Substitutions in a nanobody against arsenate reductase

The target is a glutaredoxin-family arsenate reductase from Flavobacteriaceae.

Target sequence: MGVIATDNNKVTLIYSAENSIGKQTLGYVSSATEDILTINSSKTKITGTQWAEIADKLKMNIRDLVDQNHPNFVKEYGDKEVKISNEDCIKVLQNKPETLAYAILINGNDFALIKTPSDVLKYLDTKTNNNNQ

Starting nanobody, numbered sequentially rather than by an antibody scheme: DVQLVESGGGLVQPGGSLRLSCAASGRGVRITDMGWFRQAPGKEREFIGAISVESGSTYYALSEKGRFTISRDNSKNTLYLQMNSLRPEDTAVYYCAAEVYDDSDPGIGRIYWGQGTLVTVSS

The predicted pose of the binder on its target:
């Protein structure tokens, strides 16, 4: 696993406690029968290198992870459509972790961005014990 | 470690109401969120809703239609689920759960579960 430490026997959810999509995703992940680890970005420091790895594994631009409509973002950057660099987006996530827009599910080496909370269940293994292995 | 004990389950008629309680206890831990789940016979466990301990903000599963209300008594460390307009399909074991950060591993949260309380909605 790159710079994000994970457990191959568990899934990890990165979410912000100040984001309703993240909190609802926590609820749906927890309904699964697997052991789940959580990282609340408002309580656990995620480094700039770790954010860069997350965006790379998601194959996404880091700015897509920032909720630019969040009150704490708007207070600093205004509600004008101001371009911010990818480096600035990482700094925003480091300094204002509540601006994380979505939840991020890590299952082994697979990173998934969860925009619709109930879709997280598609990434969880709920039916494999019937394969007679 | 954290202990969660649900109570208040029982038999109730369709259209009735029931209030579930969940008492939380533990030392050296910080509970950040508490929530309610249920599992009907032969079905997967499903999320109902939860509350943030710090802010008091509640959030509910997208399928929730407003019959259930979550609240918490800070002075008693007790989570509640008020269920109204109950229907036979609400029959399930109801579980309390908590997201907990341990002082020995403060960067990682874990989910702890109660033993469940049975709610039967039947005439």
């Amino acid at each position: 696993m790159g710079v994000i430490a994970t457990d191959n026997n568990k899934v990890t959810l990165i979410y912000s406690a100040e984001n309703s999509i993240g909190k609802q995703t926590l609820g749906y992940v927890s309904s699964a029968t697997e052991d789940i680890l959580t990282i609340n970005s408002s309580k656990t420091k995620i480094t700039g290198t770790q954010w860069a790895e997350i965006a790379d594994k998601l194959k996404m631009n880091i700015r897509d992870l920032v909720d630019q409509n969040h009150p704490n973002f708007v207070k600093e950057y205004g509600d004008k459509e101001v371009k911010i660099s990818n480096e600035d987006c990482i700094k925003v996530l480091q300094n204002k972790p509540e601006t994380l827009a979505y939840a991020i599910l890590i299952n082994g080496n697979d990173f998934a961005l969860i925009k619709t909370p109930s879709d997280v269940l598609k990434y969880l293994d709920t039916k494999t014990n019937n394969n007679n292995q | 470690d954290v202990q969660l004990v649900e109570s208040g389950g029982g038999l109730v008629q369709p259209g009735g109401s029931l209030r579930l309680s969940c008492a939380a206890s533990g030392r050296g831990v910080r509970i950040t969120d508490m929530g309610w789940f249920r599992q009907a016979p032969g079905k997967e466990r499903e999320f109902i809703g939860a509350i943030s301990v710090e802010s008091g903000s509640t959030y509910y599963a997208l399928s929730e239609k407003g019959r259930f209300t979550i609240s918490r008594d800070n002075s008693k460390n007790t989570l509640y689920l008020q269920m109204n307009s109950l229907r036979p399909e609400d029959t399930a074991v109801y579980y309390c759960a908590a997201e907990v950060y341990d002082d020995s591993d403060p960067g990682i949260g874990r989910i702890y579960w109660g033993q469940g309380t049975l709610v039967t909605v039947s005439s």

All structures and effects on binding described here are computed, not measured.

Round 1 makes the substitution E99D in CDR3 of the starting design, our initial reference. The variant is expected to be a far weaker binder. The binder's Glu99 hydrogen bonds to target Tyr15 and Thr38 and packs against the tyrosine, whereas with Asp99 the nanobody cannot be placed reliably. Aspartate keeps the charge but is one methylene shorter, which suggests that reach matters here. Glu99 stays.

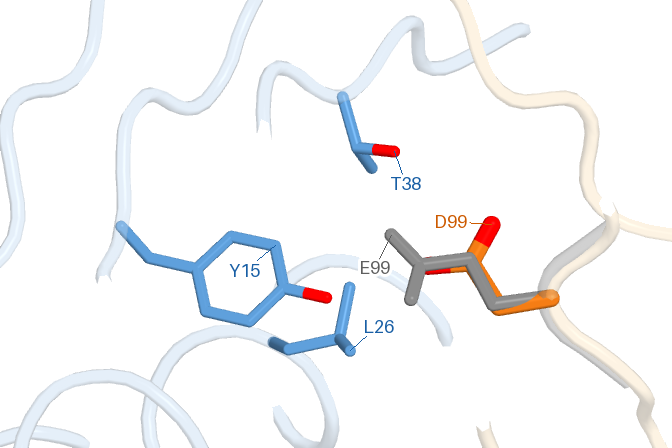
E99D overlaid on the reference pose near target Tyr15, Leu26 and Thr38, with the old side chain gray, the new one orange and target residues blue. The close-ups each come from a single predicted structure, whose polar contacts are dashed; the text counts only contacts that most of the models share.

Round 2 combines S57D in CDR2 with G107F in CDR3, and predicted binding is essentially unchanged. Ser57 only grazes target Lys23, and Asp57 finds no lasting partner. Phe107 keeps the glycine's backbone hydrogen bond to target Thr44 and adds packing against Ile39, Thr44 and Gln50. More contact does not automatically make a better design, and neither substitution is kept.

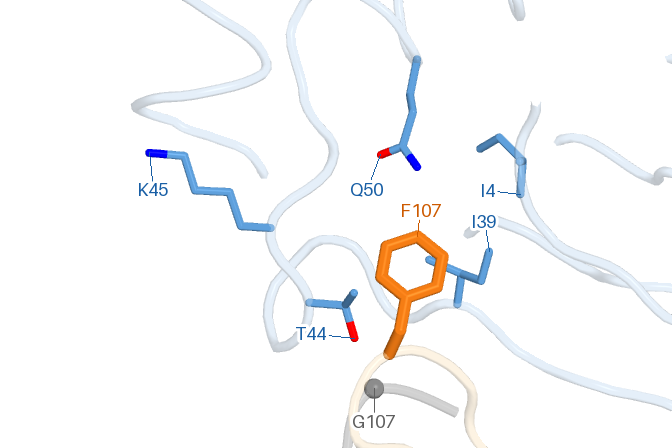
G107F with target Ile39, Thr44 and Gln50.

Round 3 introduces R110N in CDR3, which is predicted to impair binding. Arg110 lies against target Leu37, while the asparagine variant has no dependable binding geometry. Arginine's long aliphatic stem can cover a hydrophobic neighbor, and a short polar amide probably cannot replace it. The reference stands.

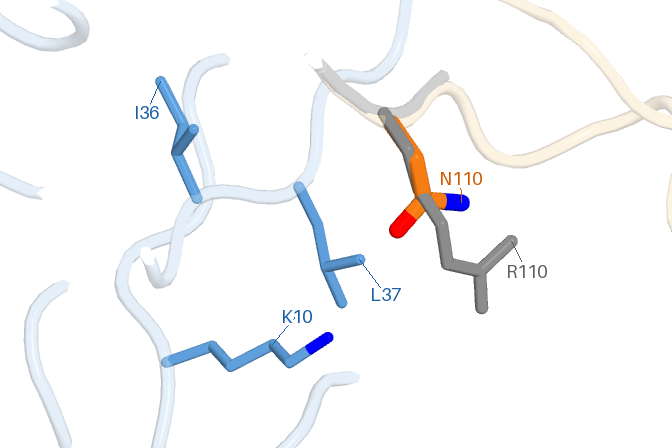
R110N with target Lys10, Ile36 and Leu37.

In round 4, T32D is made in CDR1, and the modelled interface improves. Thr32 simply rests against target Lys43, but Asp32 forms a salt bridge with it. A carboxylate plausibly suits this spot, where the binder's Arg30 also brings positive charge near the lysine. The gain comes despite the binder's Tyr101 losing its hydrogen bond to the backbone of target Asn40. This variant becomes the reference.

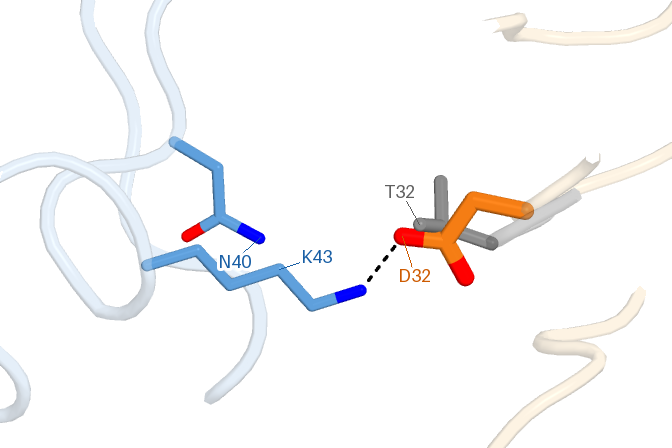
T32D with target Asn40 and Lys43.

Round 5 pairs G107H with G109Y in CDR3. Together they are predicted to impair binding severely. In the reference, Gly107 hydrogen bonds through its backbone to target Thr44, and Gly109 pairs backbone to backbone with target Thr38. The variant yields no trustworthy complex. Such close main chains may leave no room for a tyrosine, although this round cannot separate the two substitutions. Both are dropped.

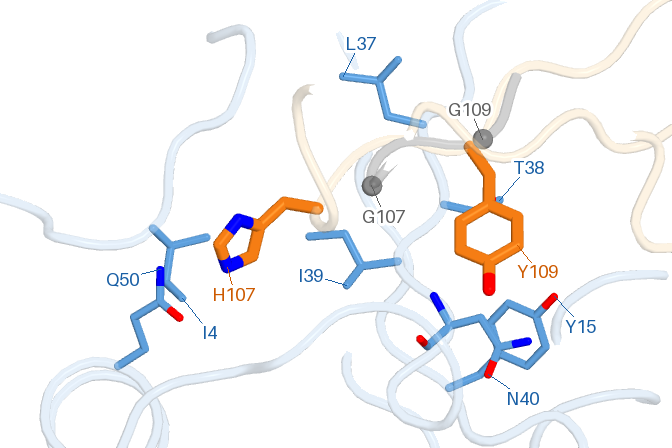
G107H and G109Y overlaid on the reference pose near target Leu37, Thr38, Ile39 and Asn40.

Round 6 tries G107D alone, and the modelled interface is about as good as before. Asp107 retains the backbone hydrogen bond to target Thr44 and also packs against that residue. Elsewhere, the binder's Phe47 and Tyr59 gain contact with target Tyr28 and Gln24, respectively, without net benefit. The reference keeps its glycine.

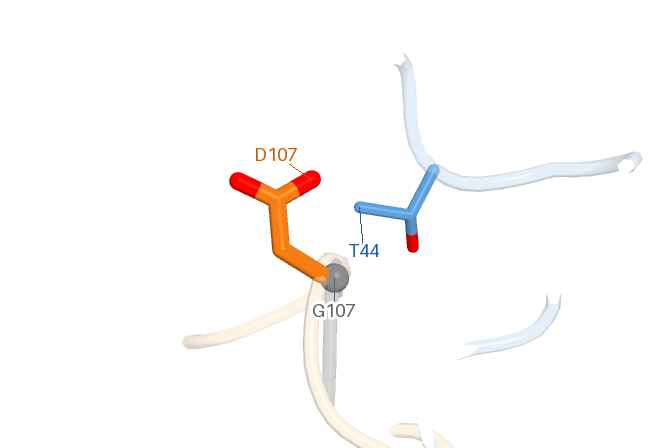
G107D with target Thr44.

Round 7 makes Y59D in CDR2, and the modelled interface deteriorates. Tyr59 packs against target Lys23, and Asp59 keeps that contact while adding a salt bridge. However, the binder's Arg45 loses its packing against target Ser31, and its Leu62 loses a backbone hydrogen bond to target Tyr28. The aromatic ring may help seat this face of the nanobody in a way that a charge pair does not. Tyr59 is retained.

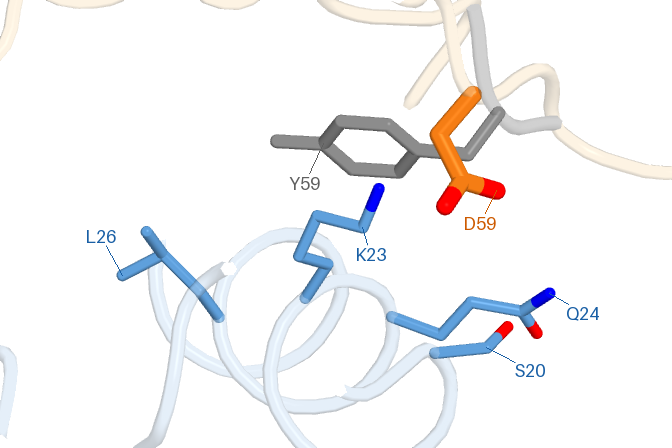
Y59D with target Ser20, Lys23, Gln24 and Leu26.

Round 8 tests G107S in CDR3, with little effect on predicted binding. Serine makes the same backbone hydrogen bond to target Thr44 as glycine, as befits an interaction that needs no side chain. The binder's Leu62 loses its bond to target Tyr28, and its Ile108 comes away from target Ile39, apparently at little cost. The reference is unchanged.

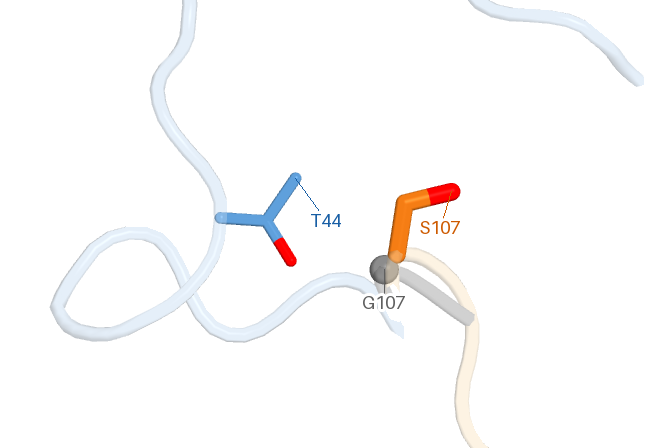
G107S with target Thr44.

Round 9 brings S52D and T58A into CDR2, and the result is expected to be a stronger binder. Ser52 only brushes target Lys23, whereas Asp52 packs against it and forms a salt bridge. Position 58 has no persistent target contact as either threonine or alanine. In CDR3, Glu99 gains packing against target Tyr15, and Tyr101 gains hydrogen bonds to target Thr38 and the Asn40 backbone. The new contacts at position 52 are a plausible contributor, but neither substitution is tested alone. Both enter the reference.

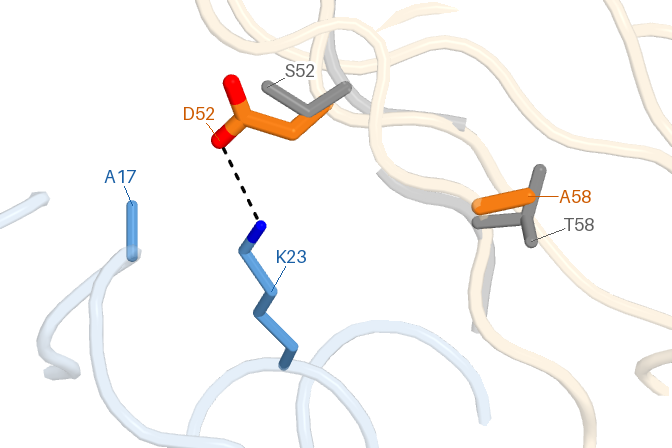
S52D and T58A with target Ala17 and Lys23.

Round 10 changes adjacent CDR3 residues with I108T and G109V. The modelled interface deteriorates sharply. Ile108 covers target Leu37 and Ile39 in the reference, next to the backbone pairing of Gly109 with target Thr38, but the variant has no reliable docked arrangement. Either reduced hydrophobic contact or crowding by the branched valine could be responsible. The pair is discarded.

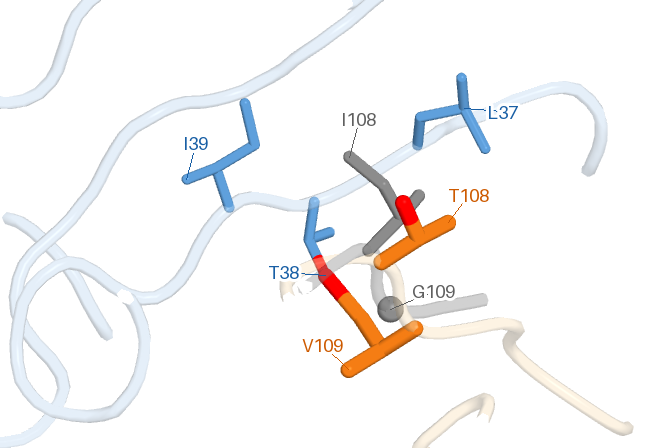
I108T and G109V with target Leu37, Thr38 and Ile39.

Round 11 places Y59N in CDR2, giving what is expected to be a weaker binder. The tyrosine's packing against target Lys23 is replaced by a hydrogen bond from Asn59 to the backbone of target Ala17. As with aspartate, a small polar residue finds a new interaction yet seems unable to make up for the ring's broad surface. Tyr59 stays.

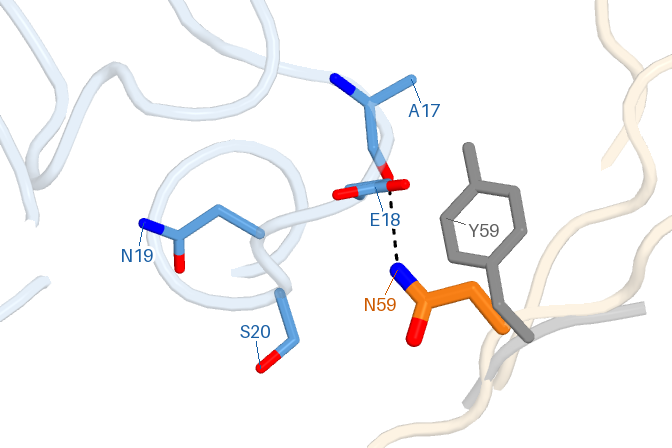
Y59N near target Ala17, Glu18, Asn19 and Ser20, with the reference binder overlaid on the variant's pose.

Round 12 takes I108T by itself, and predicted binding holds about level. Thr108 still packs against target Leu37, though it no longer reaches Ile39. Threonine branches as isoleucine does and may preserve enough of its shape. This points to G109V as the likely source of the damage in round 10. The reference retains Ile108.

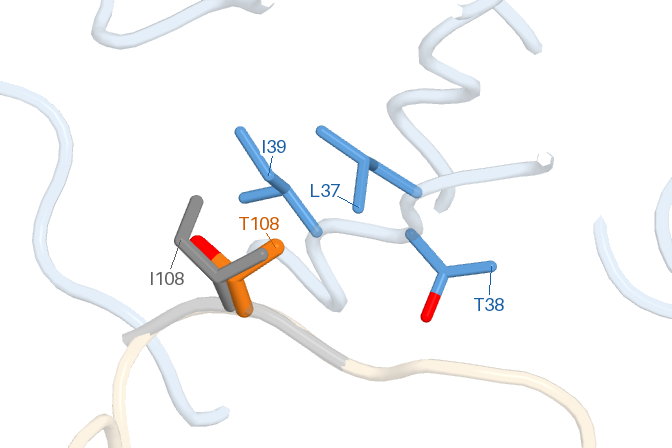
I108T with target Leu37, Thr38 and Ile39.

Round 13 makes G109P in CDR3, which is predicted to impair binding greatly. The backbone pairing of Gly109 with target Thr38 gives way to a complex too uncertain to interpret. Proline adds bulk, restricts the main chain and has no amide hydrogen to donate. Taken with the tyrosine and valine variants, this suggests that the position needs glycine's small size or conformational freedom. Gly109 remains.

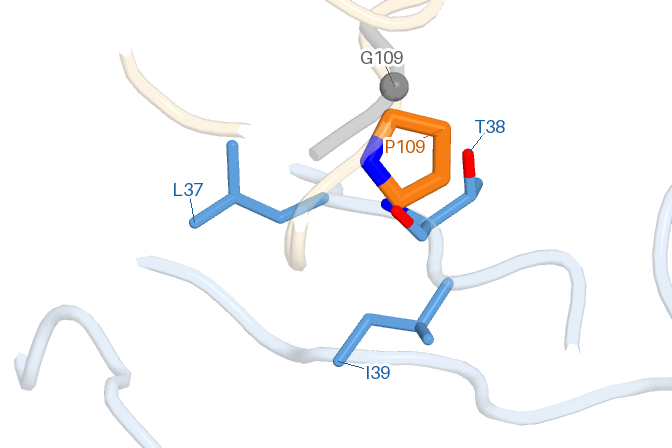
G109P overlaid on the reference pose near target Leu37, Thr38 and Ile39.

In round 14, CDR3 receives D102Y and G107P, and the modelled interface deteriorates. Position 102 has no stable target contact before or after. Pro107 rests against target Thr44 but lacks the glycine's backbone hydrogen bond. Meanwhile, the binder's Asp52 switches its salt bridge from target Lys23 to Lys43, and its Arg30 is no longer close to Lys43. Proline may distort the loop, but an indirect effect of Tyr102 cannot be excluded. Neither is carried forward.

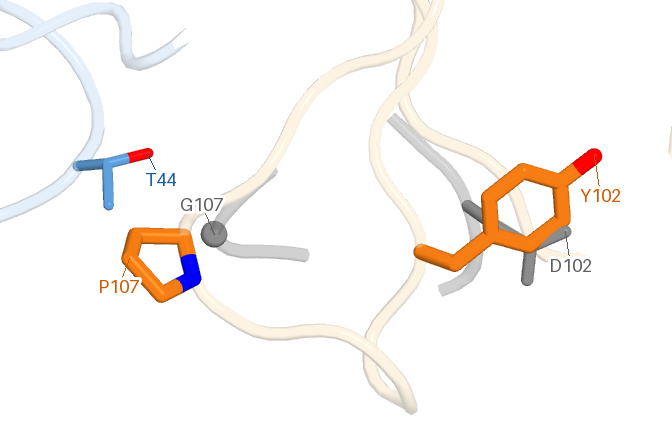
G107P and D102Y, with target Thr44.

Round 15 tests R110L in CDR3, and the variant is expected to be a weaker binder. Where Arg110 packs against target Leu37, Leu110 only skims Lys10, Ile36, Leu37 and Thr38. The binder gains a backbone hydrogen bond from Gly109 to target Thr38 and packing from Trp113 against target Glu34, but its Glu54 loses a salt bridge to target Lys43. Since both asparagine and leucine fall short, arginine's length may matter more than hydrophobicity alone. Arg110 is kept.

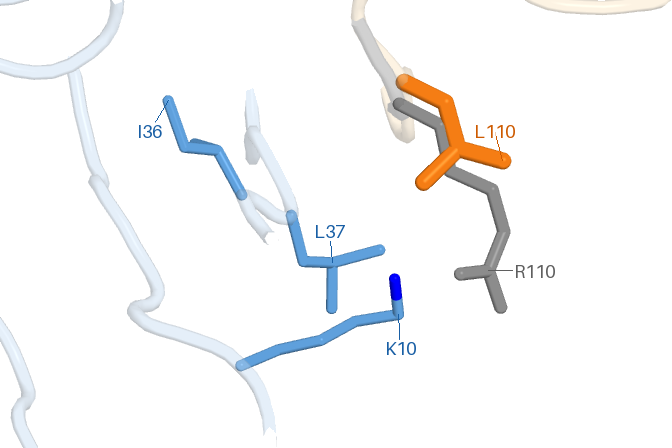
R110L with target Lys10, Ile36 and Leu37.

Round 16 introduces D33F in CDR1, which is predicted to improve binding. Asp33 lies against target Leu26, while Phe33 covers both Leu26 and Gly27 on the same helix. A leucine beside a glycine offers a nonpolar surface with room for a ring, probably a poor setting for a carboxylate. The binder's Arg30 gains packing against target Lys43, and its Gly109 gains a backbone hydrogen bond to target Thr38, although Asp52 loses its salt bridge to target Lys23. This variant becomes the reference.

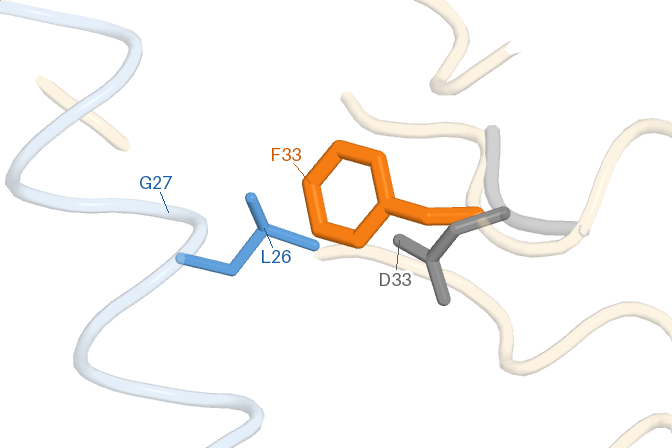
D33F with target Leu26 and Gly27.

Round 17 combines D52M in CDR2 with G107V in CDR3, leaving predicted binding much the same. Asp52 now makes only glancing contact with target Ala17 and Lys23, and Met52 packs against both. Val107 exchanges the backbone hydrogen bond to target Thr44 for packing, and Gly109 loses its recently gained bond to target Thr38. Gains and losses may cancel, but the Thr44 bond appears dispensable, so its loss alone is unlikely to explain round 14. The reference stands.

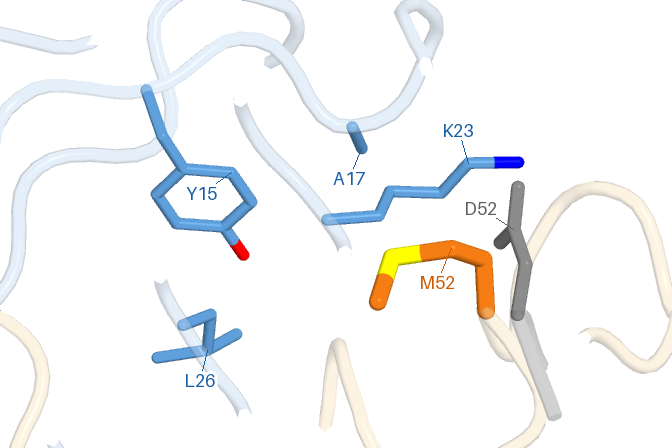
D52M with target Tyr15, Ala17, Lys23 and Leu26.

Round 18 applies E99D to CDR3 of the current reference, and the modelled interface deteriorates drastically. Glu99 both hydrogen bonds to and packs against target Tyr15 and Thr38, while Asp99 again leaves the nanobody without a credible placement. The gains elsewhere apparently cannot compensate for the shorter side chain, and Glu99 is retained.

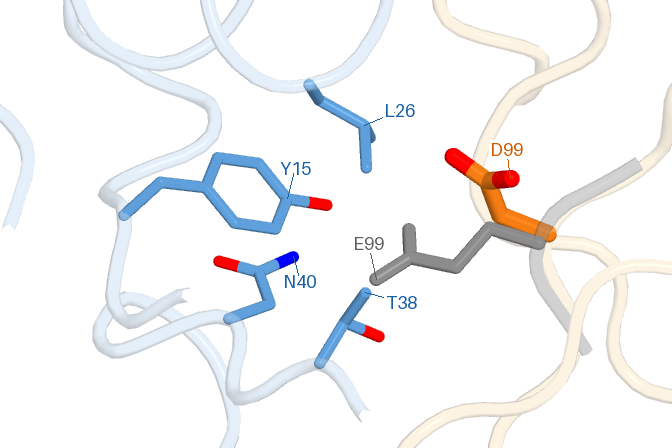
E99D overlaid on the reference pose near target Tyr15, Leu26, Thr38 and Asn40.

The best design overall is that of round 16, carrying T32D, D33F, S52D and T58A. Its interface is modelled with confidence, and it is expected to be a far stronger binder than the starting nanobody.

Final sequence: DVQLVESGGGLVQPGGSLRLSCAASGRGVRIDFMGWFRQAPGKEREFIGAIDVESGSAYYALSEKGRFTISRDNSKNTLYLQMNSLRPEDTAVYYCAAEVYDDSDPGIGRIYWGQGTLVTVSS

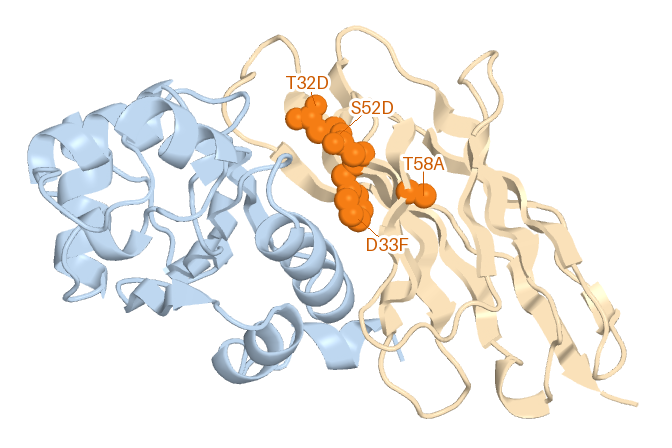
The whole final complex, with the target pale blue, the binder pale orange and the side chains changed by T32D, D33F, S52D and T58A as orange spheres.

The predictions favor a binder whose CDR3 fits closely along the target strand from Ile36 to Asn40. Position 109 calls for glycine, whose backbone pairs with target Thr38, and position 99 for glutamate, long enough to reach target Tyr15 and Thr38. At 110, arginine is preferred to asparagine or leucine against target Leu37. Position 108 tolerates threonine, and 107 accepts several side chains without predicted gain.

Against the target's helical surface from Lys23 to Ser31, the models favor aromatic residues at binder positions 33 and 59. Framework residues Phe37, Phe47 and Trp113 also pack there, although they are not varied. Near target Asn40 and Lys43, acidic side chains appear to suit. In the final model, the binder's Asp32 hydrogen bonds to Asn40 instead of bridging to Lys43, while its Glu54 pairs with the lysine. Asp52 and Ala58 are favored as a pair, but the charge at 52 seems optional once Phe33 is present.

The predictions argue against shortening Glu99, giving position 109 a side chain, or trading Tyr59 for a small polar residue, and more tentatively against proline at 107. They also favor judging each new contact by what it displaces, since an added salt bridge or hydrogen bond can accompany a poorer modelled interface.